The target is a DUF2927 domain-containing protein from Neptunomonas.

Target sequence: MRYTTVFLLCLVWQIAIAEEHWQKPEYIVQSFLEVALGSEFGGAKEIVHKWVKPVRILVTHQVGDEALHETLLDAHIAHLILITGHDIKRVQRAEQANVRLFFTRESLLIPLIKQHSGEASAAHERGAICLAGFRTNVADEIASASIYIPVDRARQKAKLLACIVEELTQVMGLPRDSDRVYPSVFNDKTPDDLLTGLDDILLRVLYDPRMRAGLNRKQVLNVTPDIVKDLDRQGLIKNAAFRVRKQGALYRYYQ

Starting nanobody, numbered sequentially along the chain: EVQLVESGGGLVKPGGSLRLSCAASGFTFMTYSMAWFRQAPGKEREFVSKINRIGFKEFADSVKGRFTISRDNAKNSLYLQMNSLRAEDTAVYYCARPSKRGPSGGDIWGQGTLVTVSS

The predicted pose of the binder on its target:
């Protein structure tokens, strides 16, 4: 009788752990297309961009709380390394860096973008809380990036963690937002502040060796299903939500 | 039509407690992060607490350990339990559905509920 009760609870528990909708292979493939390439009718070039060379980040502080901001950033860098396996480090000198990240103020934002990204980039400020962009070489590899975090604006909207997470993740090569990608930091209507299980899987798809910089939509569709199938066989999709909460040190700042 | 309606504000003595409620309608409440902000007279609106769709919570340093946030997705309701209240907690408290950015999903705010902490 004691063992029968335990057996029934285990069966109910296993049956109650249903696959979340986002864990379906077709949904992951479509989510990757949305976030990496954007909408099919969006008019932009639909080309995969990713880092091949090591990422080297120079942080510039124009606001206080430098130690806190570095701790938050370093937590996310470590999480991205765990997911992608890519070499990402902070550096202390500009000539060593291929990413510039600014912890700044709203009042300094436009002049800062003008100084470091040029007049055209400054004109594209559109009231977003924070901004990032990257540039590619002739091989469609990401060669440099700039990230602007106006800390006062971000704190006023309770989005400091979200800015660090989303902007740094976007410059890894997932530059688009989509309301059809859920749950995700890339969702405009129901955004998460920290990486979700789906975001973990999208980054693993991007940094799989078969996902080369320069692939177009058709070529992406040819390789992504096999990548997702391999991730599924490794058990990485099933435990992704638990894994990001465990490996993502920024989740400690939520609770 | 999206609406957030706060209730539960009032006058309370220092050291006392209040529980604020926010009734949400017109959207799928359970998929959104929800937040409380407050604005004292003559000051900028400031963050108080946030709860994400799966129940993870964030607090401003000034309220950590004194305030608790919760949600009831079946009732489309957000709550703020405020304990050990101080005079500096006096403000209009706003329920909010935070947005990632402005043009297509800007923040949604309630009308606010006044909390006064006075001897």
């Amino acid at each position: 009788m004691r063992y029968t009760t335990v057996f029934l609870l285990c069966l109910v528990w296993q049956i109650a752990i249903a696959e979340e909708h986002w864990q379906k292979p077709e949904y992951i493939v479509q989510s990757f297309l949305e976030v990496a390439l954007g909408s099919e009718f969006g008019g932009a070039k639909e080309i995969v961009h990713k880092w091949v060379k090591p990422v080297r980040i120079l942080v510039t502080h124009q606001v206080g709380d430098e130690a806190l901001h570095e701790t938050l950033l370093d937590a996310h860098i470590a999480h991205l390394i765990l997911i992608t396996g890519h070499d990402i480090k902070r550096v202390q000198r500009a000539e060593q860096a291929n990413v510039r990240l600014f912890f700044t103020r709203e009042s300094l934002l436009i002049p800062l973008i003008k100084q470091h990204s040029g007049e055209a980039s400054a004109a594209h400020e559109r009231g977003a809380i924070c901004l990032a962009g990257f540039r590619t070489n002739v091989a469609d590899e990401i060669a440099s990036a700039s990230i602007y975090i106006p800390v006062d604006r971000a704190r006023q909207k309770a989005k400091l963690l979200a800015c660090i997470v989303e902007e740094l993740t976007q410059v890894m090569g997932l530059p688009r937002d989509s309301d059809r990608v859920y749950p995700s930091v890339f969702n405009d209507k129901t955004p998460d502040d920290l990486l979700t299980g789906l975001d973990d899987i999208l980054l693993r798809v991007l940094y799989d060796p078969r996902m080369r910089a320069g692939l177009n939509r058709k070529q992406v569709l040819n390789v992504t299903p096999d990548i997702v199938k391999d991730l599924d066989r490794q058990g990485l999709i099933k435990n992704a939500a638990f894994r990001v909460r465990k490996q993502g040190a920024l989740y400690r700042y939520y609770q | 039509e999206v609406q957030l309606v706060e209730s539960g504000g009032g006058l309370v003595k220092p050291g006392g407690s209040l529980r604020l409620s926010c009734a949400a309608s017109g959207f799928t409440f359970m998929t959104y992060s929800m937040a409380w902000f407050r604005q004292a007279p003559g000051k900028e609106r400031e963050f108080v607490s946030k709860i994400n769709r799966i129940g993870f919570k964030e607090f401003a340093d000034s309220v950590k350990g004194r305030f608790t946030i919760s949600r009831d997705n079946a009732k489309n309701s957000l709550y703020l339990q405020m304990n050990s209240l101080r005079a500096e907690d006096t403000a209009v408290y706003y329920c909010a559905r935070p947005s990632k950015r402005g043009p297509s999903g800007g923040d949604i705010w309630g009308q606010g509920t006044l909390v006064t902490v006075s001897s």

All structures and outcomes here are model predictions, not experimental measurements.

Does mutating the binder from E to D at position 58 and K to R at position 100 improve predicted binding, or is it a liability?

Result: It's a predicted liability. In the starting design, binder K100 in CDR3 forms salt bridges with target E166, D177 and D188, hydrogen-bonds to the backbone of V185 and rests against P191. Binder E58 in CDR2 lies near the similarly charged target D193. The mutant has no reliable pose despite keeping both charges, and neither mutation can be blamed alone. The starting design remains the parent, the best design so far and the basis for the next mutant.

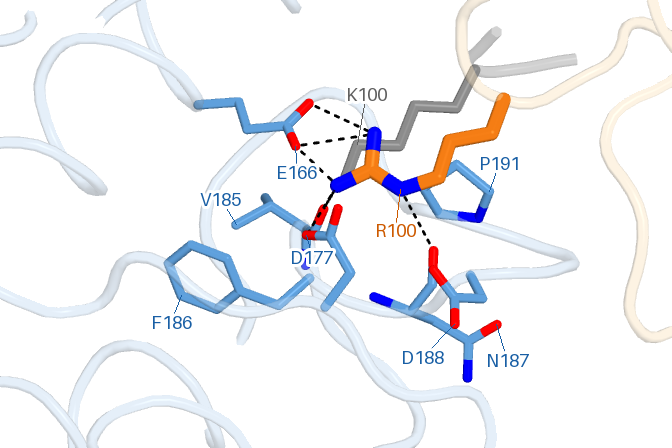
K to R at position 100, with the old side chain gray, the new one orange and target residues blue, including E166, D177 and D188. The close-ups each come from a single predicted structure, whose polar contacts are dashed; the text follows the consensus of the predictions, so the two can differ.

Would K to N at position 100 be a step backward for this binder?

Result: Yes, predicted binding worsens. Asparagine can form hydrogen bonds but is short and neutral, so it probably cannot replace lysine among the target's acidic residues. No dependable pose emerges, and the parent stays.

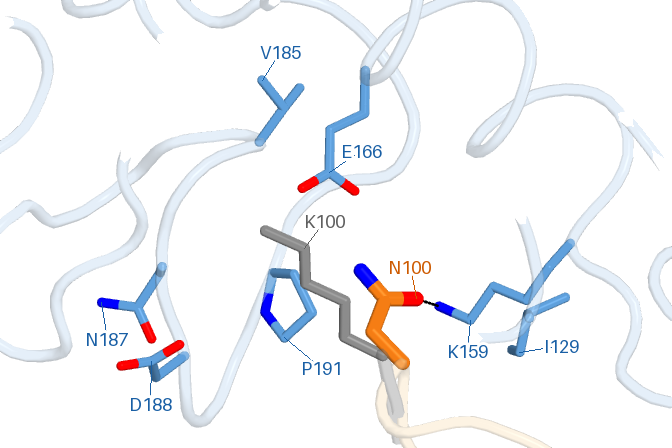
K to N at position 100, with target E166, V185 and D188.

Where does K to M at position 100 belong: stronger binder, weaker binder or no change?

Result: Weaker binder, by prediction. Methionine approximates lysine's long, flexible shape without the charged tip, and this mutant cannot be placed confidently either. Shape alone appears insufficient, so binder K100 stays.

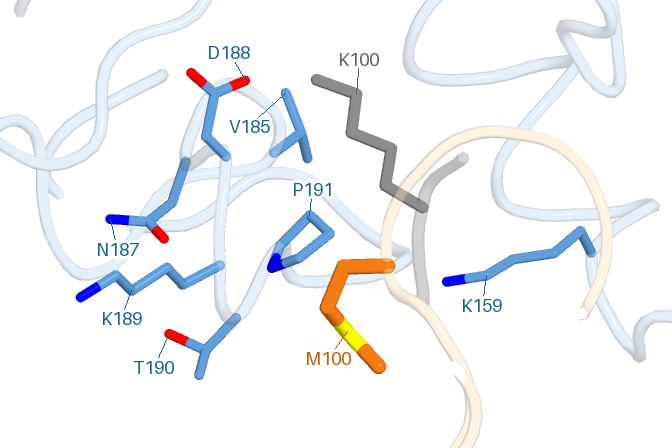
K to M at position 100, with target V185, D188 and P191.

Should you worry that R to G at position 53 might wreck binding?

Result: Yes, binding is predicted to worsen. Binder R53 in CDR2 lies against target Y182 and P183 and forms a salt bridge with D192. Glycine has no side chain for either job, which may explain the mutant's uncertain pose. The parent is kept.

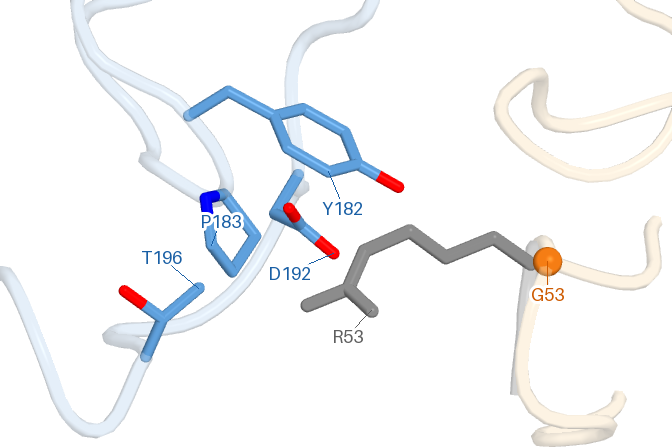
R to G at position 53, overlaid on the parent's pose, with target Y182, P183 and D192.

Does S to D at position 104 improve binding, or is it a liability?

Result: It greatly improves predicted binding. The binder's CDR3 serine has no stable contact, whereas aspartate forms a salt bridge with target R126. Binder P103 also settles against that arginine. The new charge pair plausibly anchors this stretch of the loop, and the mutant becomes the parent.

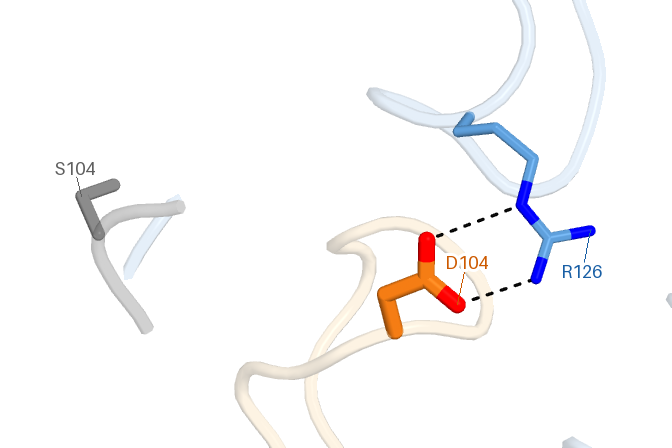
S to D at position 104, with target R126 and the previous binder overlaid on the new pose.

Would S to L at position 99 set this binder back?

Result: Yes, predicted binding worsens sharply. Binder S99 in CDR3 only grazes target I129, K157 and K159. The mutant has no trustworthy pose, but one possibility is that the loop has little room here for a larger side chain. Serine stays.

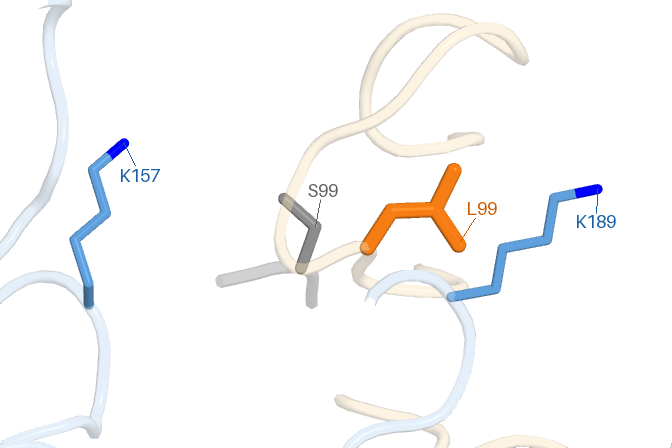
S to L at position 99, with target K157 and K189.

Which bin fits R to H at position 53: stronger binder, weaker binder or no change?

Result: A much weaker predicted binder, with no reliable pose. Histidine is shorter than arginine and mostly neutral, so, like glycine, it probably cannot maintain the salt bridge to target D192. The parent keeps R53.

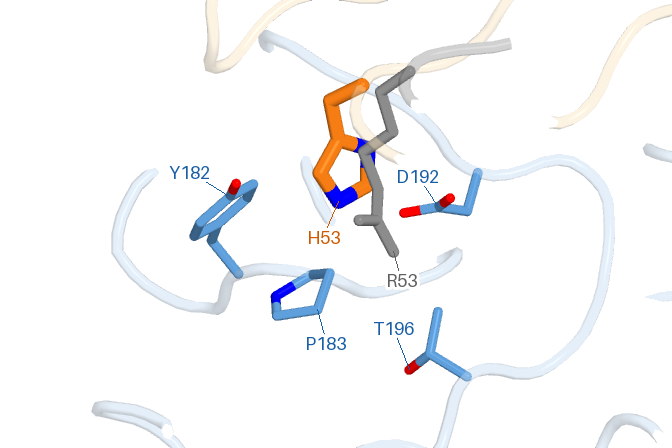
R to H at position 53, with target Y182, P183 and D192.

Is there reason to worry about K to T at position 57 together with S to D at position 99?

Result: Yes, binding is predicted to be far worse. Binder K57 in CDR2 makes a backbone-to-backbone hydrogen bond with target Q255, while binder S99 brushes target K157 and K159. Aspartate might seem suited to those lysines, yet no convincing pose emerges. Crowding at position 99 would fit the leucine result too, but this pair does not isolate the cause. Neither mutation is kept.

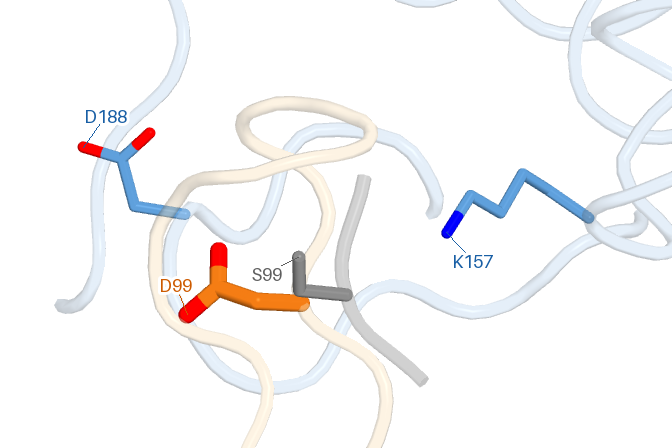
S to D at position 99, with target K157 and D188.

Do R to V at position 101 and G to Y at position 102 improve binding, or are they a liability?

Result: Together they are a predicted liability. In the parent, both CDR3 residues only skim the target around G127, A128, I129 and K157. Binder V101 makes a backbone hydrogen bond to target K157. Binder Y102 hydrogen-bonds to target E106, pairs backbones with G127, and presses against E106, I129, R153 and K157.

Elsewhere, binder F37 gains contact with target A158, and binder F56 with target L161 and L194. However, binder T31, Y32 and E44 lose their respective contacts with target Y182, K189 and Q156. The losses may outweigh the gains, and the parent stays.

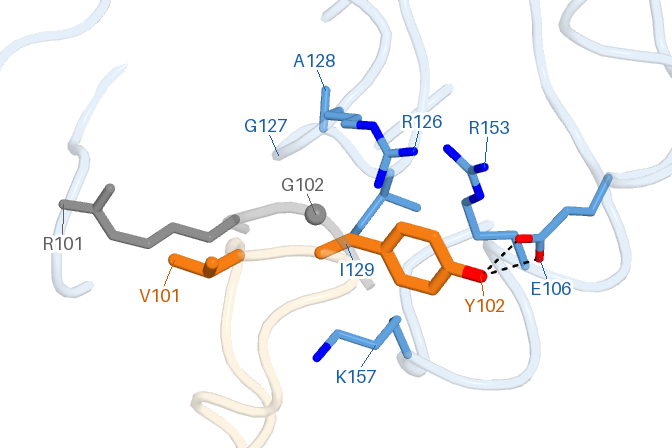
R to V at position 101 and G to Y at position 102, with target E106, G127, R153 and K157.

Would F to L at position 56 be a step backward?

Result: No, it's a predicted step forward. Binder F56 in CDR2 sits against target R245, Y251 and Y254, and leucine keeps the tyrosine contacts. Binder I54 now meets target R245, and binder R53 gains packing against target D192. A smaller hydrophobic side chain may let the loop settle better. This mutant becomes the parent.

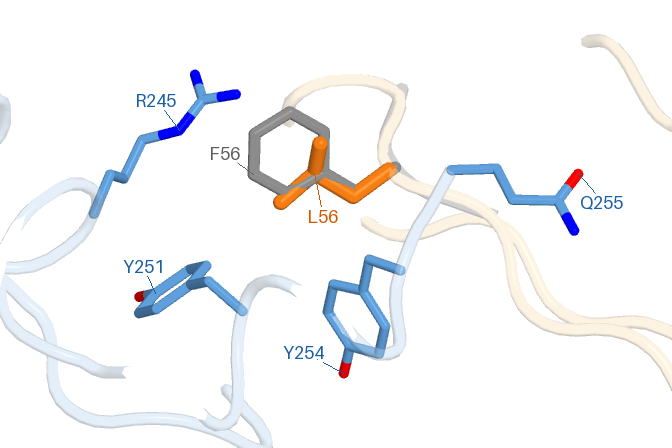
F to L at position 56, with target R245, Y251 and Y254.

How would you sort I to D at position 54: stronger binder, weaker binder or no change?

Result: A far weaker binder in the prediction. Binder I54 in CDR2 leans on target R245, but the aspartate mutant has no credible pose despite offering an opposite charge. The loop may need a nonpolar side chain here, and a nearby arginine does not guarantee a salt bridge. Isoleucine stays.

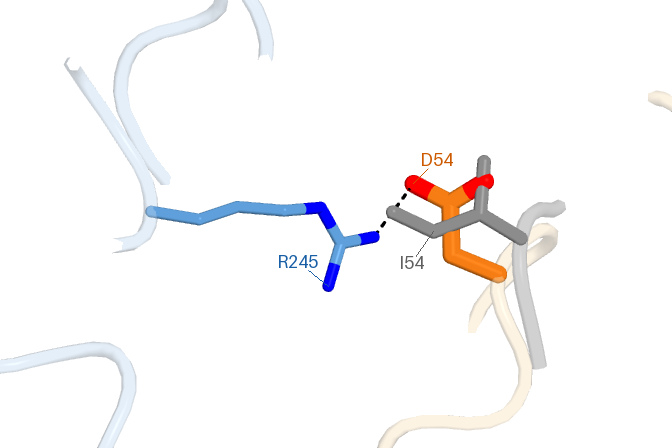
I to D at position 54, with target R245.

Should you fear that E to L at position 58 might spoil binding?

Result: No, it seems to leave predicted binding about the same. Leucine removes the binder's negative charge near target D193 and touches target Y254, while binder I54 loses contact with target R245. These effects may cancel, or each may be small. The mutation is not carried forward.

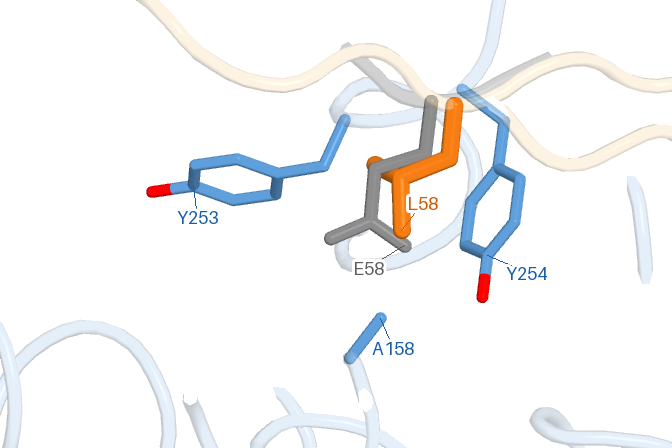
E to L at position 58, with target A158, Y253 and Y254.

Does K to T at position 57 plus K to H at position 100 help binding, or is it a liability?

Result: It's a large predicted liability. Binder T57 preserves the backbone hydrogen bond with target Q255. Binder H100 still touches target P191 but loses the salt bridges to E166 and D177 and the hydrogen bond to V185. Binder I54 also parts from target R245. The contacts and earlier mutants point toward position 100, although the two mutations are not separated. The parent stays.

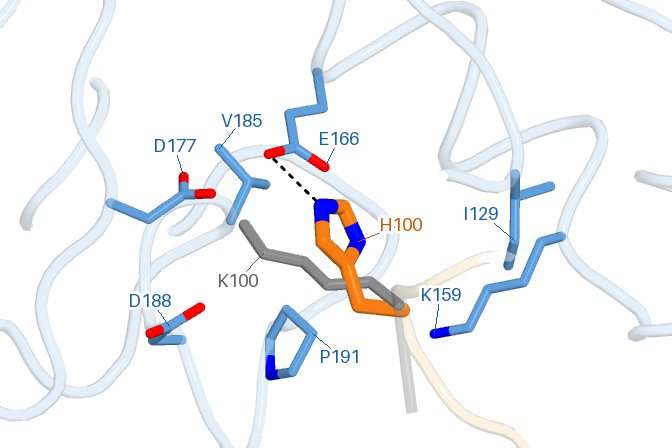
K to H at position 100, with target E166, D177, V185 and P191.

Would M to S at position 30 with S to T at position 33 be a step backward?

Result: No, predicted binding improves. In binder CDR1, neither methionine nor serine at position 30 holds a steady target contact, and both serine and threonine at position 33 only graze target P191. Binder R53 loses its packing against target D192 but keeps the salt bridge. These contacts do not explain the gain, and neither mutation earns the credit alone. Both are carried forward.

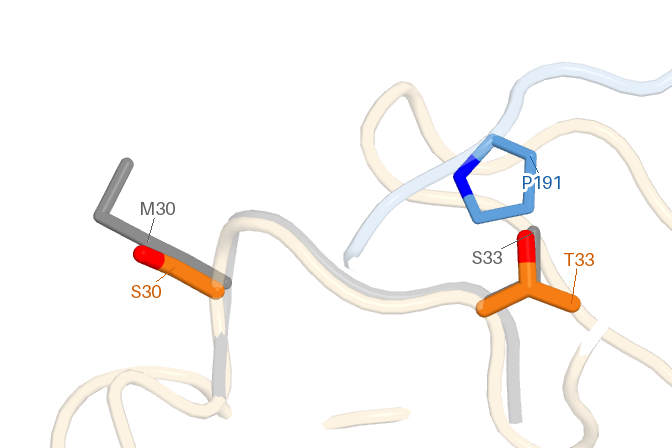
M to S at position 30 and S to T at position 33, with target P191.

This mutant is the best design overall, with a confidently modelled interface and far better predicted binding than the start. It combines M to S at position 30, S to T at position 33, F to L at position 56 and S to D at position 104.

Final sequence: EVQLVESGGGLVKPGGSLRLSCAASGFTFSTYTMAWFRQAPGKEREFVSKINRIGLKEFADSVKGRFTISRDNAKNSLYLQMNSLRAEDTAVYYCARPSKRGPDGGDIWGQGTLVTVSS

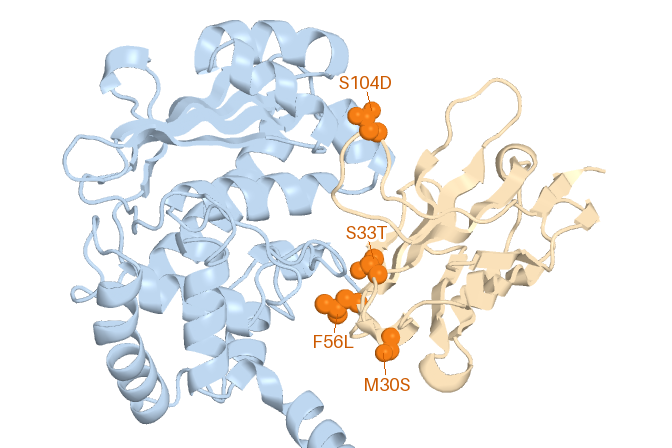
The final complex, with the target pale blue, the binder pale orange and side chains that differ from the start as orange spheres.

Against this target, the predictions favor well-placed charges. Binder K100 reaches the target's acidic E166 and D177, and binder R53 pairs with target D192 while resting on Y182 and P183. The binder's acidic D104 and D107 meet target R126 and K157, respectively.

Around those charges, the predictions favor leucine over phenylalanine at binder position 56, against target R245, Y251 and Y254, and they favor binder S30 and T33 as a pair. Binder T31 and Y32 cover target Y182, K189 and T190, while the binder's aromatic framework residues F37 and F47 lie against target K157 and A158. Binder position 57 holds target Q255 through its backbone, and position 58 accepts glutamate or leucine.

In the binder, the predictions argue against replacing K100 or R53, enlarging S99, putting aspartate at position 54, or combining V101 with Y102.